# Refining an antibody against a winged helix-turn-helix regulator

The target was a winged helix-turn-helix transcriptional regulator from Sediminibacterium, possibly just one domain of it, and the binder was an antibody Fv. All structures and outcomes here were predicted, and none was checked by experiment.

Target sequence: MVTTNFNSRFIDNPLNCPVTRAMSIIGGKWKPIILNCIGDKQIRFGKLNQIIPSISNKVLSSELKEMENFGLIKRVEYTEMPPRVEYSLTTAGKTLLPILHELASWGNTNTAKKIIKEFA

Starting design: VH: EVQLVESGGGLIQPGGSLRLSCSASEFEIRYYWMTWVRQAPGKGLEWVSIIYGLGATFYADSVKGRFSISRDDSRNTLYLQMNSLRAEDTAVYYCARVGYGFFSGLGNFAIDIWGQGTMVTVSS VL: QSALTQPPSASGSPGQSVTISCTGTRSYDIRDKPVSWYQQHPGKAPKLIISENSYRPSGVPARFSGSKSGNRASLTVSGLQTEDEADYYCSSYDNSLHRFVFGTGTKVTVL

Backbone model:
């Protein structure tokens, strides 16, 4: 296989770009927030909603289901009365944390803040 | 429980070297930013060094070129190699985990887990 | 080499309120930088009590509150209790220079 300089060639299929694949999995407003909120914890739906008050119950539910389907989180049900359901990151989900933290660091730079102020 | 335990502190002469270790339990350090913060006796907190989850390292000007932060993910252990030690390096050294807080929507990095510290004394 | 300035001490009687300031300097402005606060009892490690100017992590008593206006952040301890006697440090993370900056520290005494 011959690798080429990414900047010197066009992308003939966007999904062949590893960055594009990553963004198709974690792109959007909520999945990065939810992943970081869960972190190393086991946490209930209600607690996630409390931490992220701007997300509706409907949206949080659909995001969690999609993330579970992607294999990024796991749902754990405990057999106590009343039953307790918690979410935690899978190994795959945890590997995203350091990547998201680097993105967050760049997002907190003066450069990124200036861009948002100018175009938001 | 989530815990950080430092070791390797002690008495050393100026110009000497010392390696601090920090063992983490109940979380994996490779997924987090980790930092060292020191506190000279009777003084305030001073940031020393940080290692990002993807491996980039940064240092305070007062220690750059003399100290080296590293980690061993397989042992879940953070290290601080301290070379060319000076009297002004005398301090309690804290190992710490950096978390990302974003309740306000843009968030910030803050130290959410601290070890109990290990004392380093640099004296003739 | 602290870039954030705090008063060296503050005091209050049990049940009163104490407010601690944290002011950016010419070399390190906090207008656009979120501020965190740490509590440190004698002989103990620091503990995070406020992040993102005003967010209180789980387990921190509601009597601790934070705010920021311009280049000045504030920590208020209302309903002072004897266990609130400690050193308090503000801090900010500089994402451009890749470093934490700490305040000079404030010793709170409960009279």
């Amino acid at each position: 296989m011959v690798t080429t300089n990414f900047n010197s060639r066009f992308i003939d299929n966007p999904l062949n770009c590893p960055v594009t694949r990553a963004m198709s999995i974690i792109g959007g407003k909520w999945k990065p927030i939810i992943l970081n909120c869960i972190g190393d914890k086991q946490i209930r739906f209600g607690k996630l909603n409390q931490i992220i008050p701007s997300i509706s119950n409907k949206v949080l539910s659909s995001e969690l289901k999609e993330m579970e389907n992607f294999g990024l989180i796991k749902r754990v049900e405990y057999t106590e009365m009343p039953p307790r359901v918690e979410y935690s990151l899978t190994t795959a989900g945890k590997t995203l944390l350091p990547i998201l933290h680097e993105l967050a660091s760049w997002g907190n730079t003066n450069t990124a803040k200036k861009i948002i102020k100018e175009f938001a | 429980e989530v815990q950080l335990v430092e070791s390797g502190g002690g008495l050393i002469q100026p110009g000497g070297s010392l390696r601090l270790s920090c063992s983490a339990s109940e979380f994996e350090i490779r997924y987090y930013w980790m930092t060292w913060v020191r506190q000279a006796p009777g003084k305030g907190l001073e940031w020393v060094s940080i290692i990002y989850g993807l491996g980039a390292t940064f240092y305070a000007d007062s220690v750059k070129g003399r100290f080296s932060i590293s980690r061993d993910d397989s042992r879940n252990t953070l290290y601080l190699q301290m070379n060319s030690l000076r009297a002004e390096d005398t301090a309690v050294y804290y190992c710490a985990r950096v978390g990302y807080g974003f309740f306000s929507g843009l968030g910030n990095f803050a130290i959410d887990i601290w070890g109990q510290g290990t004392m380093v004394t640099v004296s003739s | 080499q602290s870039a954030l300035t705090q008063p060296p001490s503050a005091s209050g009687s049990p049940g009163q309120s104490v407010t601690i300031s944290c002011t950016g300097t010419r070399s390190y402005d906090i207008r656009d930088k979120p501020v965190s606060w740490y509590q440190q009892h004698p002989g103990k490690a620091p503990k995070l009590i406020i992040s993102e100017n005003s967010y209180r992590p789980s387990g921190v008593p509601a009597r601790f509150s934070g705010s920021k206006s311009g280049n000045r952040a504030s920590l208020t301890v209302s309903g002072l209790q004897t266990e609130d006697e400690a050193d308090y440090y503000c801090s900010s993370y500089d994402n451009s220079l890749h470093r934490f900056v700490f305040g000079t520290g404030t010793k709170v005494t409960v009279l």

Residues are numbered sequentially along each chain, not by an antibody convention.

The starting design lay along a helical stretch of the target, mostly through its heavy chain. Heavy Tyr31 rested on target Lys94 and Thr95, heavy Leu54 on Pro98, Ile99 and Glu102, and heavy Trp33, Tyr52, Tyr100 and Phe109 covered the surface from His101 to Ser105. Heavy Phe102 and Phe103 reached toward target Ile33, Asn36, Cys37 and Ile51, while heavy Tyr32 and Arg97 held Asp40 in a target loop. Light Asn95 met target Ser105 and Asn108, and light Asp32 met Lys113.

## 1. Heavy Tyr31Phe/Phe109Gly

Heavy Tyr31Phe/Phe109Gly was predicted to be detrimental to binding, and the starting design remained the working design. The mutant could not be placed reliably, so its contacts were unknown. Position 31, in CDR-H1, lost only a hydroxyl, whereas position 109, in CDR-H3, lost the whole ring that had covered target His101, Ala104 and Ser105. The glycine seemed the likelier culprit, though neither change was tried alone.

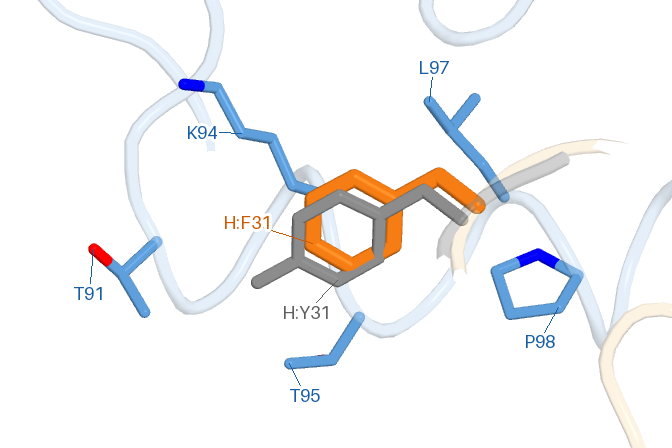
Heavy Tyr31Phe, laid onto the earlier pose near target Lys94 and Thr95, with the old side chain gray, the new one orange and target residues blue. Here and below, any dashes link polar atoms that lie close in one sampled model; the discussion ignores those that don't recur across predictions.

## 2. Heavy Leu54Glu/Phe102Tyr/Gly107Ser

Under heavy Leu54Glu/Phe102Tyr/Gly107Ser, the modelled interface became weaker, and the mutant was dropped. Its position on the target was uncertain. Glutamate at 54, in CDR-H2, would have faced the nonpolar target Pro98 and Ile99 and the like charge of Glu102, a plausible penalty. The new hydroxyls at heavy 102, near target Cys37, and heavy 107, near target Asn108, could also have contributed.

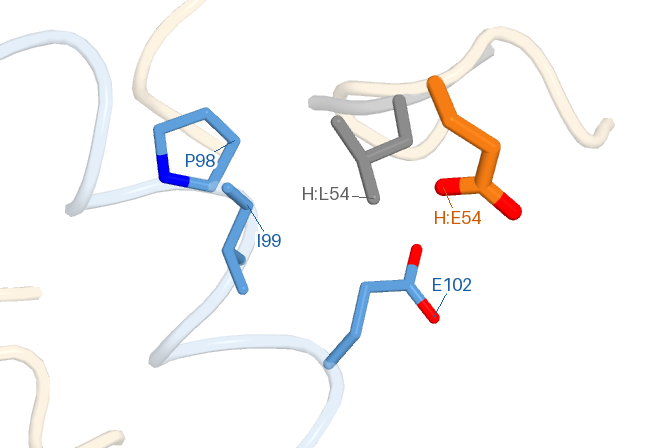
Heavy Leu54Glu, laid onto the earlier pose beside target Pro98, Ile99 and Glu102.

## 3. Heavy Phe27Tyr

With heavy Phe27Tyr, predicted binding held about steady, and the working design stayed. The CDR-H1 phenylalanine had only grazed target Asp40, so an added hydroxyl may have mattered little there. No dependable placement emerged to confirm that.

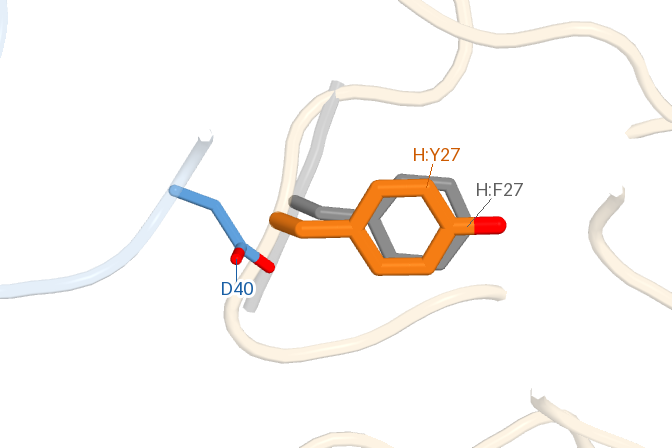
Heavy Phe27Tyr, shown with target Asp40.

## 4. Heavy Phe102Val

Predicted affinity after heavy Phe102Val stood above that of the working design, and the change was kept. The CDR-H3 ring had pressed against target Ile33, Asn36 and Cys37, while valine only brushed Cys37 and Ile51. Thinner contact did not explain a gain; perhaps the smaller side chain let the loop settle more comfortably.

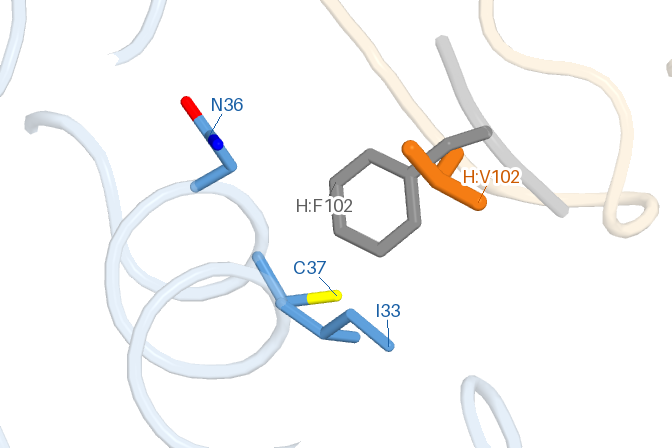
Heavy Phe102Val, shown with target Ile33, Asn36 and Cys37.

## 5. Heavy Tyr52Arg

With heavy Tyr52Arg, the antibody was expected to bind better, and this mutant became the working design. The CDR-H2 tyrosine had simply leaned on target Glu102. Arginine formed a salt bridge with that glutamate and a hydrogen bond to target Ser105. Giving the carboxylate a positive partner probably accounted for the gain.

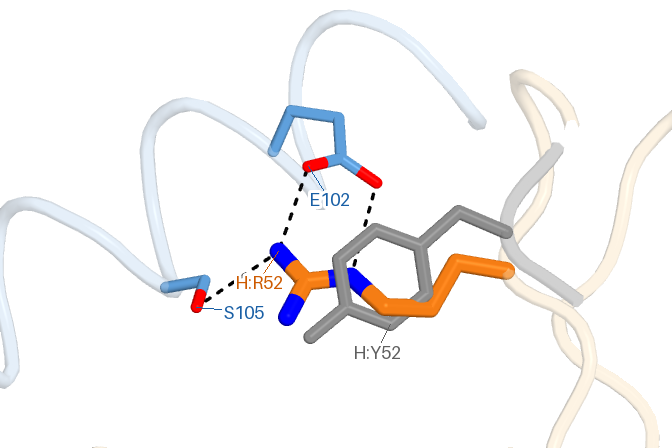
Heavy Tyr52Arg, shown with target Glu102 and Ser105.

## 6. Heavy Phe27Leu/Tyr31Met/Tyr100Asp

Heavy Phe27Leu/Tyr31Met/Tyr100Asp made a far looser predicted binder and was discarded. The mutant had no trustworthy placement. It gave up the rings near target Asp40, against Lys94 and Thr95, and across Asn36, His101 and Ala104. A short, charged aspartate looked a particularly poor substitute at that last site, but the blame could not be divided.

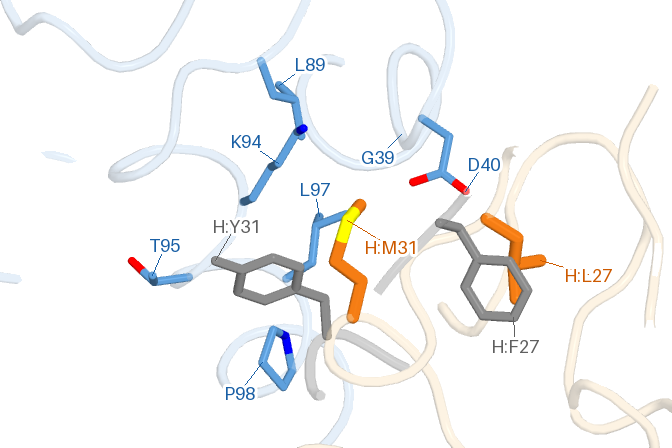
Heavy Tyr31Met and Phe27Leu, shown with target residues including Asp40, Lys94 and Thr95.

## 7. Heavy Trp33Arg/Gly101Leu/Ala110Leu

Heavy Trp33Arg/Gly101Leu/Ala110Leu was predicted to benefit binding, and all three changes were carried forward. The CDR-H1 tryptophan had rested on target His101 and Ser105. Arginine stayed against His101, hydrogen-bonded to its backbone and to Ser105, and formed a salt bridge with Glu102. Meanwhile heavy Arg52 and Phe109 let go of Ser105, and light Asp32 lost its backbone hydrogen bond to target Lys113.

Neither CDR-H3 position contacted the target consistently, before or after. The arginine's polar network was the most visible explanation, although the leucines might have helped by shaping the loop.

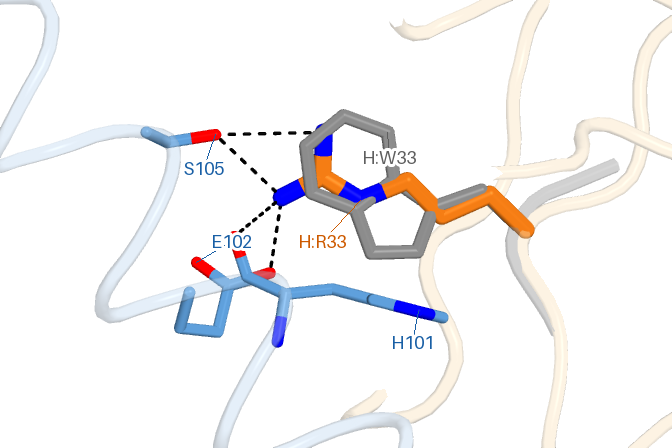
Heavy Trp33Arg, shown with target His101, Glu102 and Ser105.

## 8. Heavy Phe27Trp/Tyr100Phe

Under heavy Phe27Trp/Tyr100Phe, the computed interface became stronger, and both changes entered the working design. Tryptophan lay against target Asp40, which phenylalanine had hardly reached. At heavy 100, tyrosine had by then been touching target His101 and Ala104; phenylalanine kept these and regained Asn36. Closer packing at either site could have produced the gain.

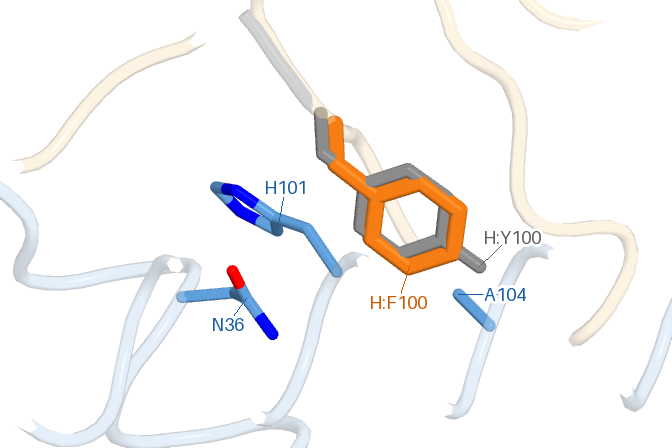
Heavy Tyr100Phe, shown with target Asn36, His101 and Ala104.

## 9. Heavy Phe103Leu with light Tyr55Arg/Ser58Thr

With heavy Phe103Leu and light Tyr55Arg/Ser58Thr, modelled binding was essentially unchanged, and the mutant was not kept. Leucine retained the phenylalanine's contact with target Ile51 and added Cys37 and Ile52. In CDR-L2, Arg55 came just within reach of Ile51, and Thr58 turned a faint contact with target Lys47 into a hydrogen bond. These extra contacts brought no net gain.

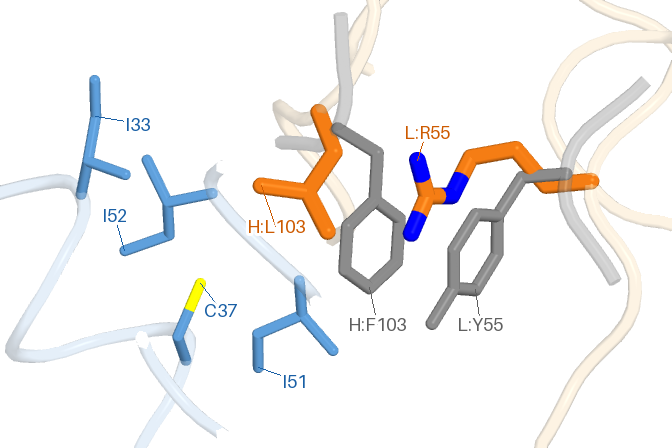
Heavy Phe103Leu and light Tyr55Arg, shown with target Ile33, Cys37, Ile51 and Ile52.

## 10. Heavy Phe100Tyr/Phe109Val with light Asn95Ile

Expected affinity after heavy Phe100Tyr/Phe109Val and light Asn95Ile fell far below that of the working design, which was retained. The mutant's placement was unresolved. Tyrosine at heavy 100 had served in earlier designs, so suspicion fell more on the other changes. Valine removed a ring from target His101 and Ala104, and isoleucine in CDR-L3 lacked the amide that asparagine could offer to the backbone of target Ser105.

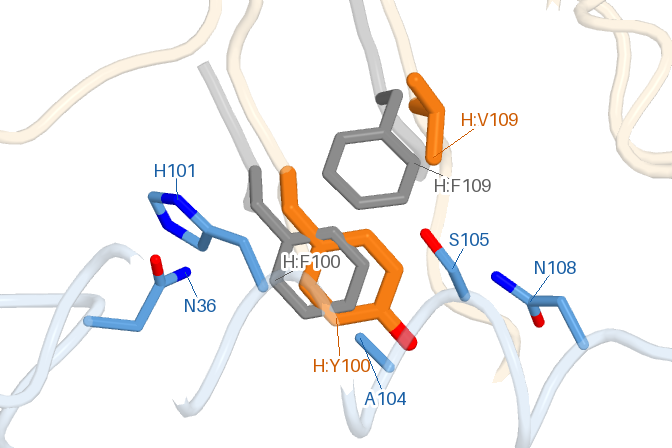
Heavy Phe100Tyr and Phe109Val, shown with target residues including Asn36, His101 and Ala104.

## 11. Heavy Leu54Ile

With heavy Leu54Ile, the antibody was predicted to bind worse, so leucine stayed. Leucine had covered target Pro98, Ile99 and Glu102, but isoleucine kept only Glu102. The two are the same size and similarly nonpolar, which pointed to shape: branching nearer the backbone apparently kept isoleucine off the hydrophobic patch.

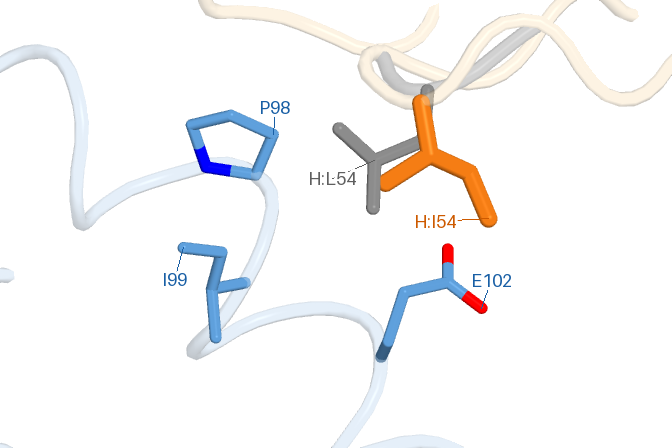
Heavy Leu54Ile, shown with target Pro98, Ile99 and Glu102.

## 12. Heavy Asn108Asp with light Arg31Glu

Heavy Asn108Asp with light Arg31Glu left the predicted binding neither tighter nor looser, and was not adopted. Neither position, in CDR-H3 and CDR-L1 respectively, had a lasting contact with the target in either form. That probably explained why the shift toward negative charge was tolerated.

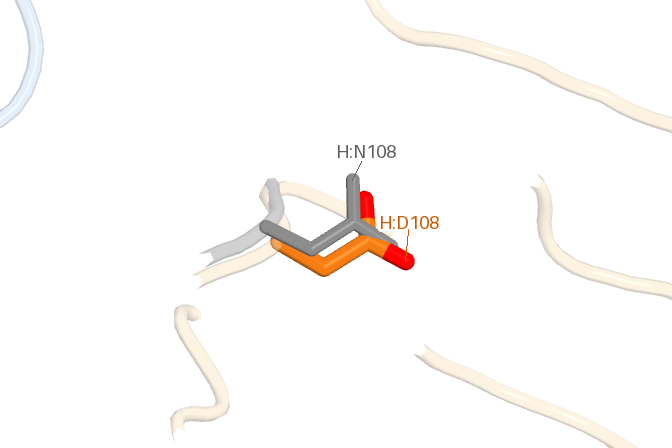
Heavy Asn108Asp, with no target residue close enough to be drawn.

## 13. Heavy Arg33Val with light Asp32Asn

Heavy Arg33Val with light Asp32Asn was computed to be detrimental to binding, and was set aside. Valine only skimmed target His101, giving up the arginine's bonds to His101, Glu102 and Ser105. Light Asn32 traded a salt bridge with target Lys113 for a backbone hydrogen bond. Heavy Leu54 also slipped off target Ile99, and heavy Phe100 off His101.

New hydrogen bonds, from heavy Arg52 to target Ser105 and from heavy Gly107 and Asn108 to target Asn108, evidently did not compensate. Either lost charge could have mattered.

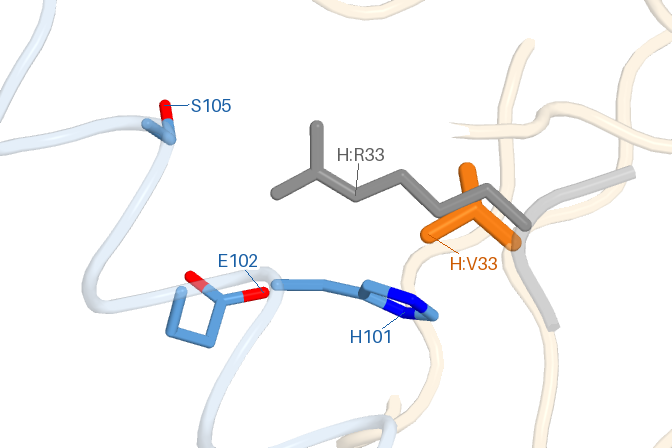
Heavy Arg33Val, shown with target His101, Glu102 and Ser105.

## 14. Heavy Glu28Arg/Gly53Leu/Phe103Leu

Under heavy Glu28Arg/Gly53Leu/Phe103Leu, the predicted interface became much weaker, and the working design stood. The mutant found no convincing position on the target. Leu103 had been tolerated in mutant 9, which made the other changes more suspect. Arginine at 28 would have put a positive charge near target Lys94, and leucine at 53 might have crowded target Pro98 or strained CDR-H2.

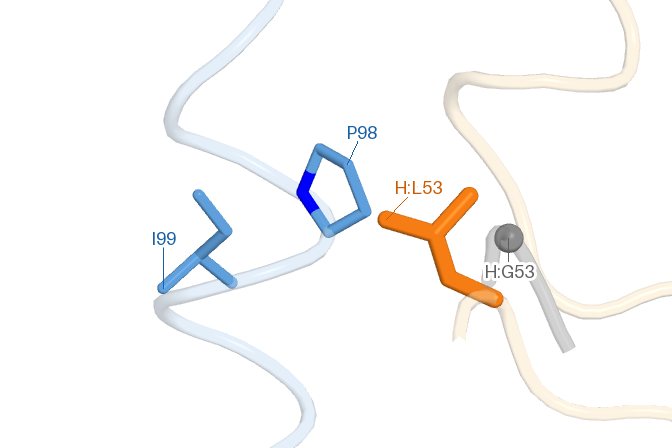
Heavy Gly53Leu, shown with target Pro98 and Ile99.

## 15. Heavy Arg33Trp/Arg52Tyr

With heavy Arg33Trp/Arg52Tyr, modelled binding dropped sharply, so the arginines stayed. Both restored rings touched target Glu102, and the tryptophan also touched His101, but the salt bridges and Arg33's hydrogen bonds were gone. Renewed contacts from heavy Phe109 and light Asn95 to target Ser105 did not rescue it. Since the leucines from mutant 7 were still present, this supported a role for the arginine pair itself.

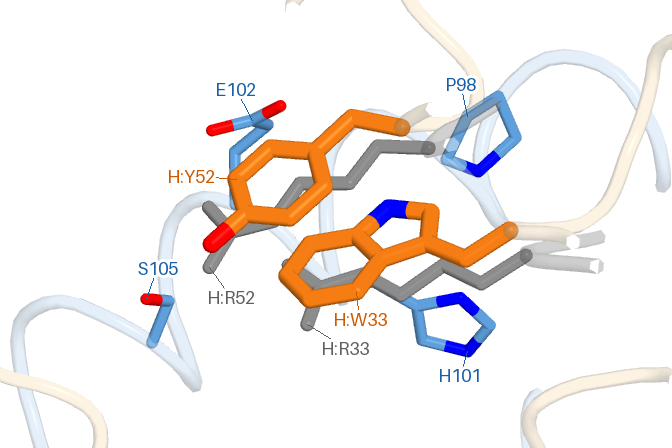
Heavy Arg33Trp and Arg52Tyr, shown with target Pro98, His101, Glu102 and Ser105.

## 16. Heavy Tyr32Lys

Predicted affinity after heavy Tyr32Lys stood far below that of the working design, and the change was rejected. Lysine made a salt bridge with target Asp40, replacing the tyrosine's hydrogen bond to its backbone. However, heavy Arg97 lost its own salt bridge to Asp40, heavy Trp27 came away from it, and heavy Leu54 left target Glu102. Heavy Gly107, Asn108 and Phe109 gained contacts around target Ser105 and Asn108. The lysine seemed to have displaced an existing partner and shifted the fit.

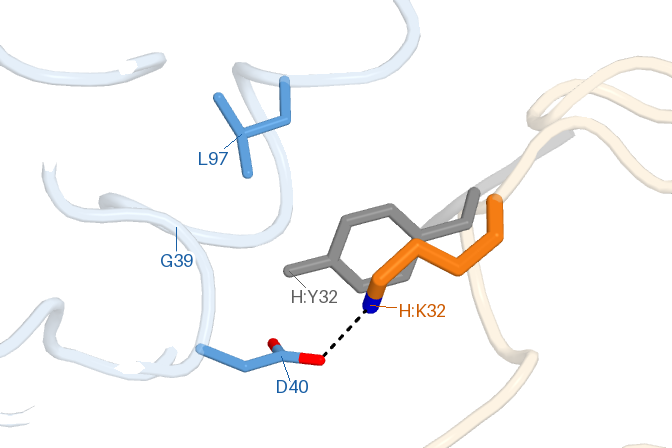
Heavy Tyr32Lys, shown with target Gly39, Asp40 and Leu97.

## The final design

The best design was mutant 8, carrying heavy Phe27Trp/Trp33Arg/Tyr52Arg/Tyr100Phe/Gly101Leu/Phe102Val/Ala110Leu and the original light chain. It was predicted to bind far better than the start, with moderate confidence in the modelled interface.

Final design: VH: EVQLVESGGGLIQPGGSLRLSCSASEWEIRYYRMTWVRQAPGKGLEWVSIIRGLGATFYADSVKGRFSISRDDSRNTLYLQMNSLRAEDTAVYYCARVGFLVFSGLGNFLIDIWGQGTMVTVSS VL: QSALTQPPSASGSPGQSVTISCTGTRSYDIRDKPVSWYQQHPGKAPKLIISENSYRPSGVPARFSGSKSGNRASLTVSGLQTEDEADYYCSSYDNSLHRFVFGTGTKVTVL

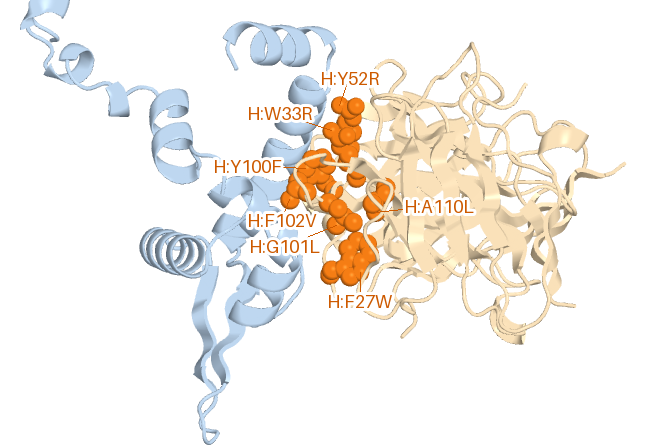
The whole final complex, with the target pale blue, the antibody pale orange and the side chains that differ from the start as orange spheres.

## What this target wanted

The predictions favored arginines at heavy 33 and 52, both paired with target Glu102, with Arg33 also bonding to His101 and Ser105. Beside them, they favored leucine at heavy 54 for target Pro98 and Ile99, and a small valine at heavy 102. Target Asp40 was best served by heavy Tyr32 at its backbone and Arg97 at its charge, with Trp27 alongside.

The best predictions also kept phenylalanines at heavy 100 and 109 over target His101 and Ala104, heavy Tyr31 against Lys94 and Thr95, a nonpolar heavy 103 against Ile51, light Asn95 at Ser105 and light Asp32 at Lys113. These preferences were less certain, having been probed only in combination.

The predictions argued against replacing the arginine pair with aromatics, putting isoleucine at heavy 54, or offering Asp40 a competing lysine at heavy 32. More tentatively, they disfavored shrinking heavy 109, enlarging heavy 53, and placing acids at heavy 54 or 100. Extra contacts alone were a poor guide to predicted binding.